A leucine on the outside of a helix sat in the middle of this binding site, with lysine and glutamate side chains nearby and a patch of tyrosines off to one side. It belonged to the divalent cation tolerance protein of Cryptosporidium, the target for a 69-residue minibinder made of two helices joined by a loop.

Target sequence: MADKVDEFDAILVYVTTSSQSEALLIAKTLVEQNLCACVNIIPEIRSIYSYDGKINDNIEVMLVIKSTQDLFPALEKNILELHSYEVPEIIATKIDFGHSKFINWIRETVKKE

Starting binder: QSESESDTEFMKERLQLILETFAENMKKQKNEGRRGLSPERQKKLLRRQLRVLKRLARRRRKRRLQQQQ

A model of the two together, with the target as the first chain:
């Protein structure tokens, strides 16, 4: 009951892409569909990870997406339609603390049609 | 800017991003397996992205017509 707010809780969603153009494509598509309020794009990250028994070292692009918890399934579906990776990084966390006017802006922005 | 010109600019911008993504993926094809899409998978992705673009264009037109009510 008090946790009904959890459905509309603001979240951060992190997505990596292989290029700036893919990041822009995803970001603009999500915002235009009101699936998120904002996407920050970090144009260069260095990703070190183990895959198939090998250490990889690649330059990637990071998207930081502001949305609400109830929209995550739609976000994931739309990102998967555009993303070039076979298994893309799409992970989310709740925003536990934030400036209330900014948090409210996120919630109100994603309600628009 | 006219409604037709705005939709045209939207289509041009998004198509450019899709084509740039395709070109970048082709250049990075020899990278590690997480990003190593075969030519066939890259064409499949391109077709999927174009379908999304078409869907977005239709949604923009619908929203615009509703706002004119």
């Amino acid at each position: 009951m008090a946790d009904k707010v959890d459905e509309f809780d603001a979240i951060l969603v992190y997505v990596t892409t292989s290029s700036q153009s893919e990041a822009l494509l995803i970001a603009k598509t999500l915002v235009e569909q009101n699936l998120c309020a904002c996407v920050n794009i970090i144009p260069e990250i260095r990703s070190i990870y183990s895959y198939d028994g090998k250490i990889n070292d690649n330059i990637e692009v990071m998207l930081v997406i502001k949305s609400t918890q109830d929209l995550f399934p739609a976000l994931e579906k739309n990102i998967l339609e555009l993303h070039s990776y076979e298994v893309p990084e799409i992970i989310a966390t709740k925003i536990d603390f934030g400036h209330s006017k900014f948090i409210n802006w996120i919630r109100e922005t994603v309600k628009k049609e | 800017q006219s409604e037709s010109e705005s939709d045209t600019e939207f289509m041009k911008e998004r198509l450019q991003l899709i084509l740039e993504t395709f070109a970048e993926n082709m250049k990075k094809q020899k990278n590690e397996g997480r990003r190593g899409l075969s030519p066939e998978r890259q064409k499949k992705l391109l077709r999927r992205q174009l379908r999304v673009l078409k869907r977005l264009a239709r949604r923009r037109r619908k929203r615009r017509l509703q706002q004119q009510q």

All structures and outcomes here were computed, so they are plausible predictions that no measurement has verified.

At the start, the binder's first helix laid Leu17 and Ile18 against that leucine, target Leu25. Its loop reached target Tyr49 and Tyr85, and its second helix ran past target Ser84, Leu82 and Glu81 toward Glu32. Each trial applied a few substitutions to the best design so far, the current lead.

The first trial, R14M/R35K/L56M, gave a design that should come out ahead of the starting binder if tested. Binder Met14 gave up the arginine's salt bridge to target Glu32 but packed against target Lys28 and Thr29. Binder Met56 settled on target Thr29 and Glu32, and binder Arg63 picked up a salt bridge to that glutamate. In the loop, Lys35 traded a hydrogen bond to target Asn58 for a salt bridge to Glu60, while lying against Tyr49 and Tyr85. Flexible methionines may suit the carbon-rich parts of polar side chains, though no single substitution could be credited. All three were carried forward.

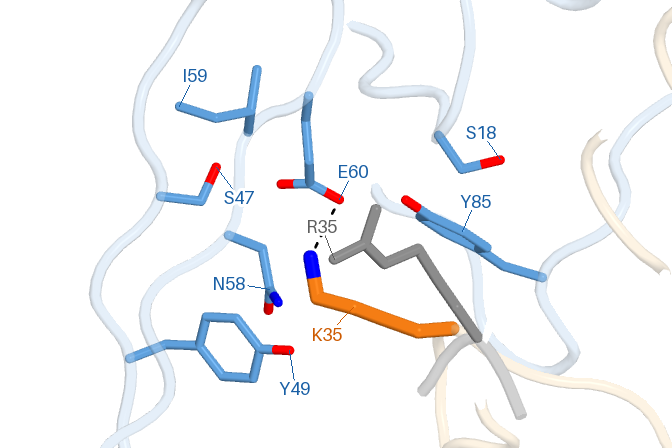
R35K beside target Tyr49, Asn58, Glu60 and Tyr85, with the old side chain in gray, the new one in orange and target residues in blue. In every panel, a dashed line is a polar contact in that particular model; the discussion ignores those that don't recur across predictions.

Relative to the current lead, M14E/R34L/Q49V made the predicted interaction far weaker. Binder Glu14 lost the methionine's packing and only grazed target Leu25. Val49 gave up the glutamine's contacts with target Leu25 and Leu82, including a hydrogen bond to the Leu82 backbone. The pose shifted, and binder Leu34 exchanged a salt bridge to target Glu60 for packing on Tyr51 and Val87 and backbone hydrogen bonds to Glu86 and Val87. The losses along the helices may have outweighed those new loop contacts.

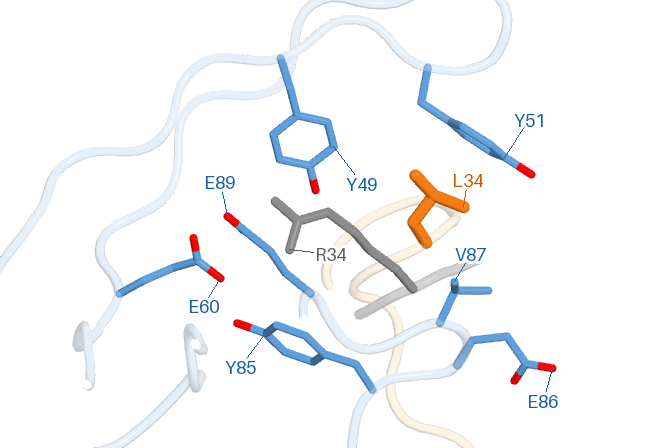
R34L among target Tyr51, Glu60, Glu86 and Val87.

E24I/L37N had essentially no effect on predicted binding. Binder Ile24 rested on target Ser19 as the glutamate had, while Asn37 let go of target Ser84. Binder Arg41 gained a hydrogen bond to that serine's backbone, perhaps compensating. The lead stayed as it was.

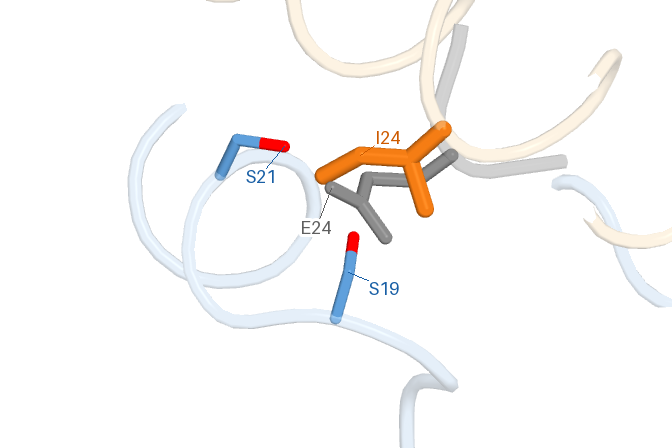
E24I next to target Ser19 and Ser21.

If tested, E32G/L37R/M56V should come out about level with the current lead. Binder position 32 had no steady contact before or after. Arg37 only brushed target Ser84, where the leucine had packed, and Val56 touched target Gln33 in place of Thr29 and Glu32. These positions seemed to have some latitude, but none of the substitutions was kept.

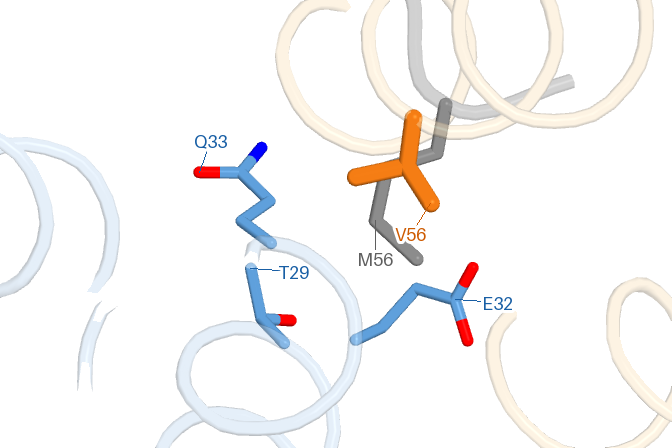
M56V with target Thr29, Glu32 and Gln33.

Compared with the current lead, K28D/M56Y made the modelled interaction much weaker. Binder Lys28 had leaned on target Ser18 and hydrogen-bonded to its backbone, whereas the shorter aspartate, unable to donate that bond, made no lasting contact. Bulky Tyr56 lay on target Thr29 and Gln33, and binder Met14 lost its hold on Thr29. Either the missing bond or crowding at the threonine could have been responsible.

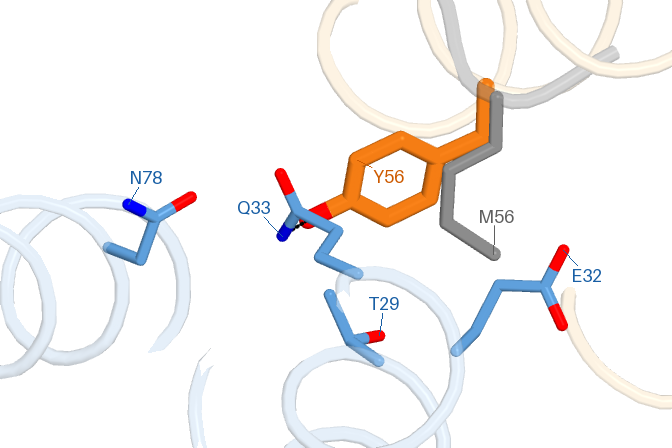
M56Y near target Thr29, Glu32, Gln33 and Asn78.

F10N/R63E weakened predicted binding. Both binder positions faced target Glu32. Asn10 replaced the phenylalanine's packing with a hydrogen bond, and the charge reversal at position 63 removed a salt bridge. An exposed hydrogen bond competes with water, so it may have been poor compensation.

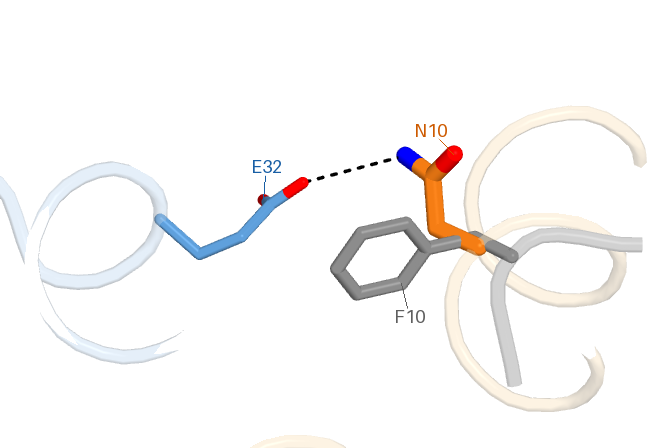
F10N beside target Glu32.

F10M/L17F was expected to fall behind the current lead in a test. Binder Met10 still lay against target Glu32, while Phe17 kept target Leu24 and Leu25 and exchanged Ser21 for Lys28. With so much packing preserved, the contacts did not clearly explain the decline.

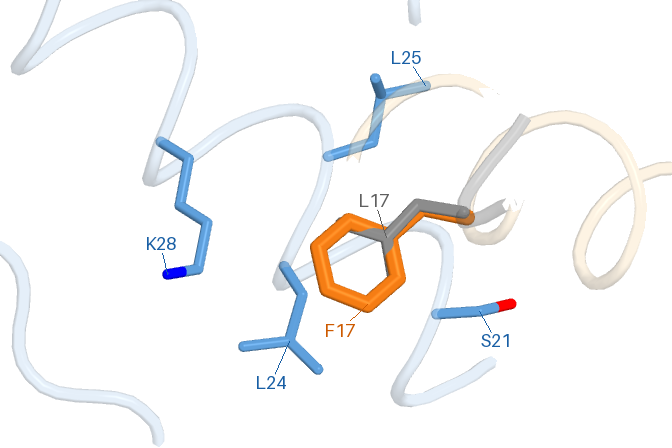
L17F against target Ser21, Leu24, Leu25 and Lys28.

Relative to the current lead, L17F/R48H made the computed interaction weaker. This time binder Phe17 retained all the leucine's partners and added target Lys28. His48, however, scarcely reached target Glu81, where the arginine had packed and donated hydrogen bonds to the backbones of Leu80 and Glu81. Both trials with Phe17 fell behind, hinting that the ring fitted less well than leucine, although neither isolated it.

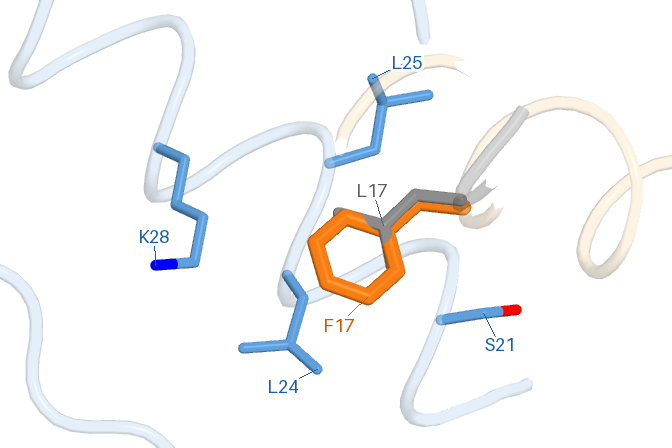
L17F with target Ser21, Leu24, Leu25 and Lys28 around it.

E13W/R41W/R48P sharply weakened predicted binding. The tryptophans removed salt bridges from binder Glu13 to target Lys28 and from binder Arg41 to target Glu86. Proline took away Arg48's bonds to the target backbone and put a helix-breaking residue inside the second helix. The variant could not be placed on the target with confidence, so these remained only possible causes.

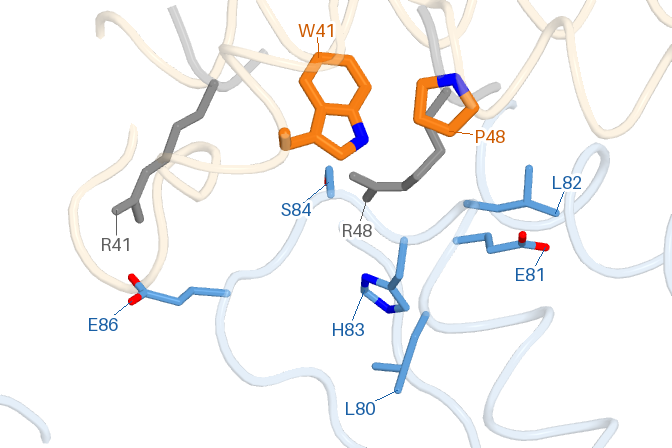
R48P and R41W alongside target Leu80 through Ser84 and Glu86.

In a test, R48H/Q49Y should finish behind the current lead. Binder His48 kept the packing and backbone hydrogen bond at target Glu81 but lost the bond to Leu80. Binder Tyr49 covered target Leu25 and Leu82 without the glutamine's bond to the Leu82 backbone. Carbonyls at the end of a helix lack their usual partners, and this stretch of the target probably rewarded donors able to reach them.

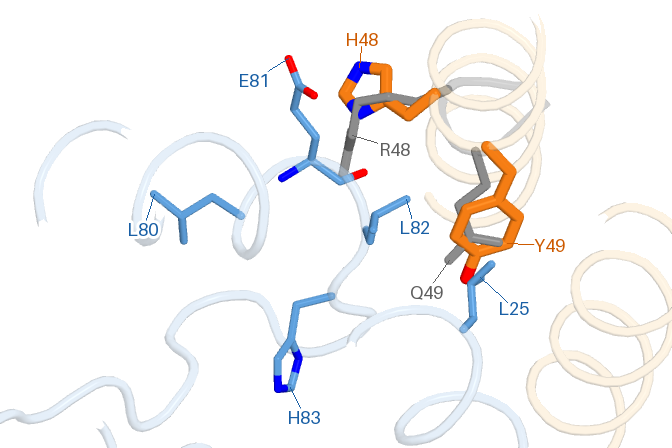
Q49Y and R48H near target Leu25, Leu80, Glu81 and Leu82.

Against the current lead, L17R/E20T/R60N made the predicted interaction far weaker. No reliable pose emerged. Binder Glu20 had hardly touched the target, but Leu17 had sat on target Leu24 and Leu25, and Arg60 had formed a salt bridge with target Glu32. Putting a charge on the leucine patch was a plausible cost, as was removing that bridge.

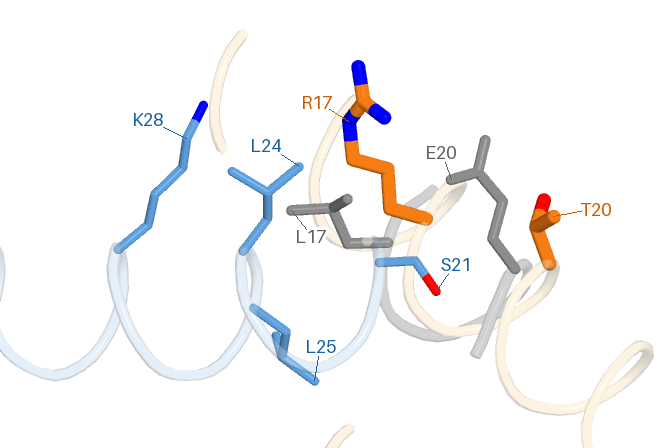
L17R and E20T, with the variant laid onto the earlier design's pose, by target Ser21, Leu24, Leu25 and Lys28.

G33S/K35R/L37G left predicted binding about unchanged and was not kept. Binder Ser33 and Gly37 made no steady contacts. Arg35 packed and hydrogen-bonded with target Tyr85, giving up the lysine's contacts with Tyr49 and Glu60. Either long, positive side chain seemed acceptable at position 35, at least in this company.

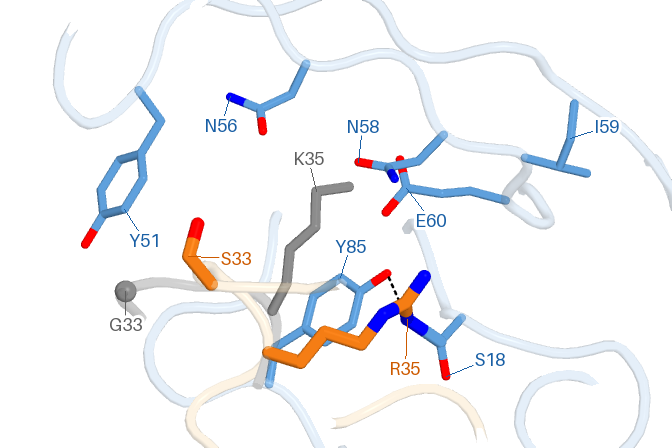
K35R and G33S near target Tyr51, Asn58, Glu60 and Tyr85.

If tested, F10H/L17S should land far behind the current lead. Binder Phe10 had rested on target Glu32 and Leu17 on the target's leucine patch, and with both replaced the binder's position became uncertain. A small, polar serine would cover that greasy surface poorly, though the histidine may have shared the blame.

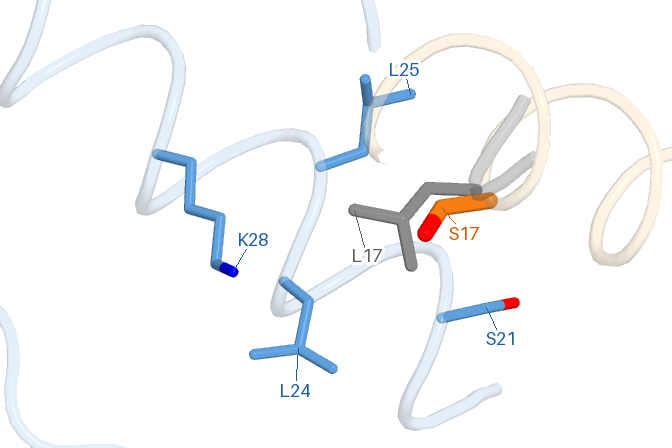
L17S, with the variant overlaid on the earlier design's pose, facing target Ser21, Leu24, Leu25 and Lys28.

Relative to the current lead, E32T/R59H made the modelled interaction neither clearly stronger nor weaker. Binder Thr32 just grazed target Asn58, where the glutamate had no stable partner, and His59 dropped the arginine's hydrogen bond to target Gln33. That peripheral bond appeared dispensable, and the lead was unchanged.

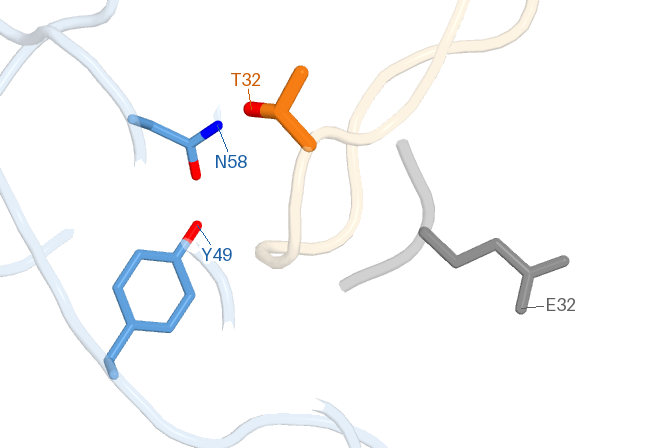
E32T near target Tyr49 and Asn58, with the old binder laid onto the new pose.

F10N/R63Q greatly weakened predicted binding. Binder Asn10 made only glancing contact with target Glu32, and Gln63 lost the salt bridge to it. Along the first helix, Thr21 also lost a backbone hydrogen bond to target Ser21, and Glu24 came off target Ser19. Charge alone could not explain why this fared worse than F10N/R63E, but a looser first helix may have contributed.

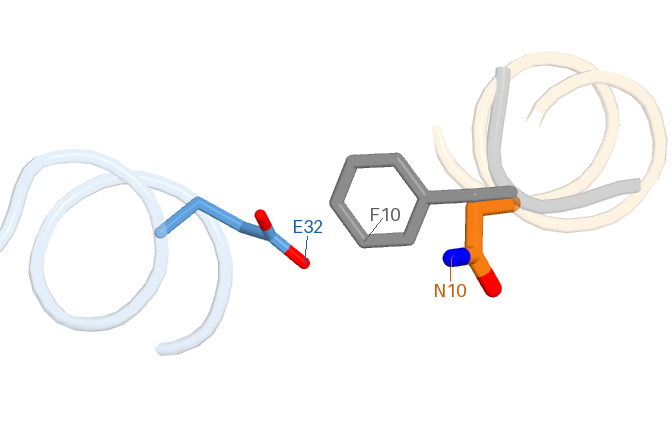
F10N and the neighbouring target Glu32.

R34P/L45N was predicted to come out ahead of the current lead if tested. Binder Pro34 gave up the salt bridge to target Glu60, nestled against Tyr51 and Val87, and formed backbone-to-backbone hydrogen bonds with Glu86 and Val87. Binder Asn45 stayed on target Ser84 and added a hydrogen bond to the Leu82 backbone, which a leucine side chain cannot make. Nearby, binder Lys35 gained a salt bridge to target Glu89, Asn25 bonded to target Ser84, and Leu37 reached target Tyr85.

Proline restricts the backbone and may have steadied the loop in this arrangement. Leu34 had made the same contacts in a design that fared badly, so they were neither unique to proline nor a guarantee of improvement. Both substitutions were carried forward, with their separate contributions unknown.

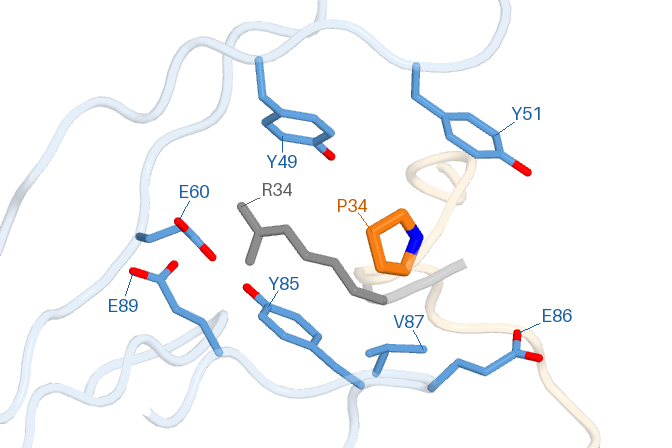
R34P among target Tyr51, Glu60, Glu86, Val87 and Glu89.

Compared with this new lead, F22H/G36M/Q49R made the predicted interaction weaker. Binder position 22 stayed off the target, and Met36, like the glycine, only skimmed it. Arg49 preserved the glutamine's contacts and added a salt bridge to target Glu22 and a hydrogen bond to Ser84. Meanwhile, binder Lys35 lost target Glu89 and Leu37 lost target Tyr85. Replacing a flexible glycine may have disturbed the loop enough to outweigh the new bonds.

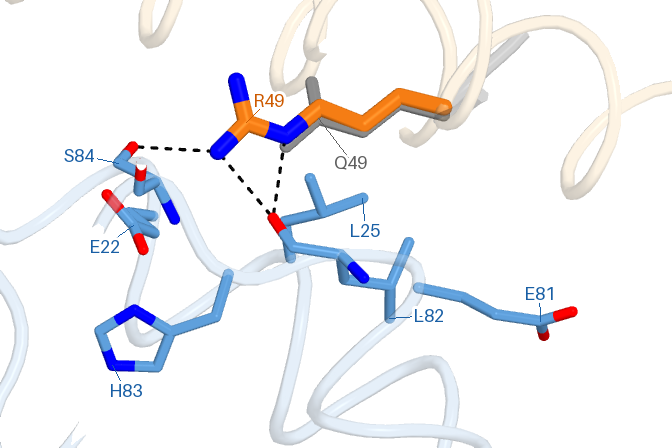
Q49R with target Glu22, Leu25, Leu82 and Ser84.

T21E/E32Y/P34R substantially weakened computed binding. Binder Thr21 had hydrogen-bonded to target Ser21 and the backbone of Glu22, whereas glutamate lost those bonds and brought a like charge up to Glu22. Binder Tyr32 gained a backbone hydrogen bond to target Tyr49, but Arg34 kept only Tyr51 of the proline's partners, and binder Lys35 lost its bridge to target Glu89. Repulsion and the loss of backbone pairing probably both played a part.

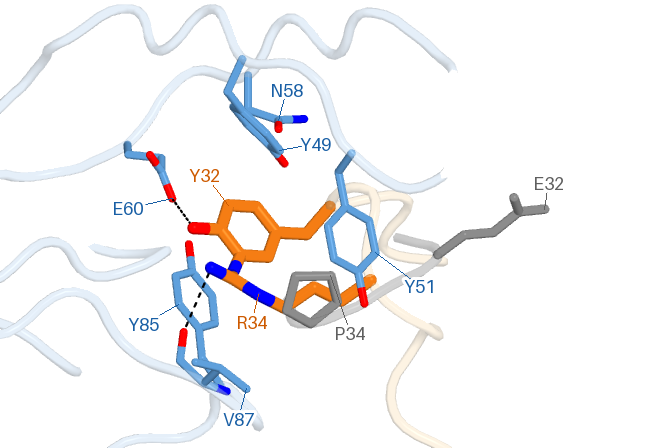
P34R and E32Y by target Tyr49, Tyr51, Glu60 and Val87, with the old binder laid onto the new pose.

The best design overall combined R14M/R35K/L56M with R34P/L45N. It had a confidently modelled interface and was predicted to bind far better than the starting binder.

Final binder: QSESESDTEFMKEMLQLILETFAENMKKQKNEGPKGLSPERQKKNLRRQLRVLKRMARRRRKRRLQQQQ

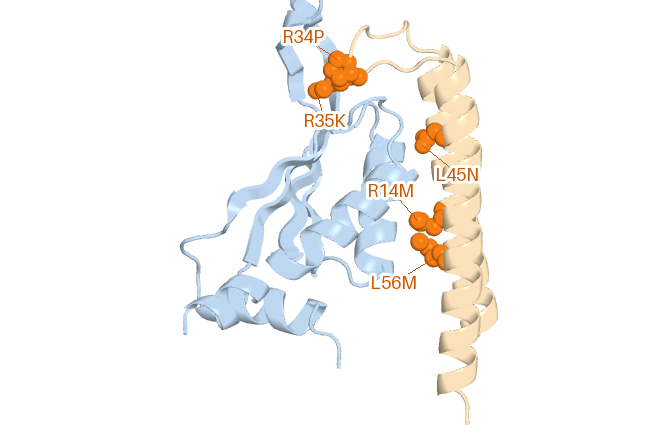
The whole final complex, with the target in pale blue, the binder in pale orange and side chains that differ from the start as orange spheres.

So what did this target want? On the binder's first helix, the predictions favored aliphatic Leu17 and Ile18 over target Leu25, small hydrogen-bonding Thr21 beside target Ser21 and Glu22, and acidic Glu13 opposite target Lys28. Methionines at binder positions 14 and 56 flanked target Thr29. In the loop, the favored design had Lys28 donating to the backbone of target Ser18, Pro34 pairing with the backbone of target Glu86 and Val87, and a long positive residue at 35 against target Tyr85. On the second helix, it offered the amides of Asn45 and Gln49 to the backbone of target Leu82, with arginines at 48, 55 and 60 facing target Glu81 and Glu32.

Because substitutions always came in groups, the warnings were less certain for any one position. Still, the predictions disfavored designs with a charged, small polar or aromatic residue at binder position 17, an acid at 14, 21 or 28, or a replacement for Phe10, Arg48, Gln49 or Arg63. They left the most freedom at binder positions 24, 32, 33, 37 and 59.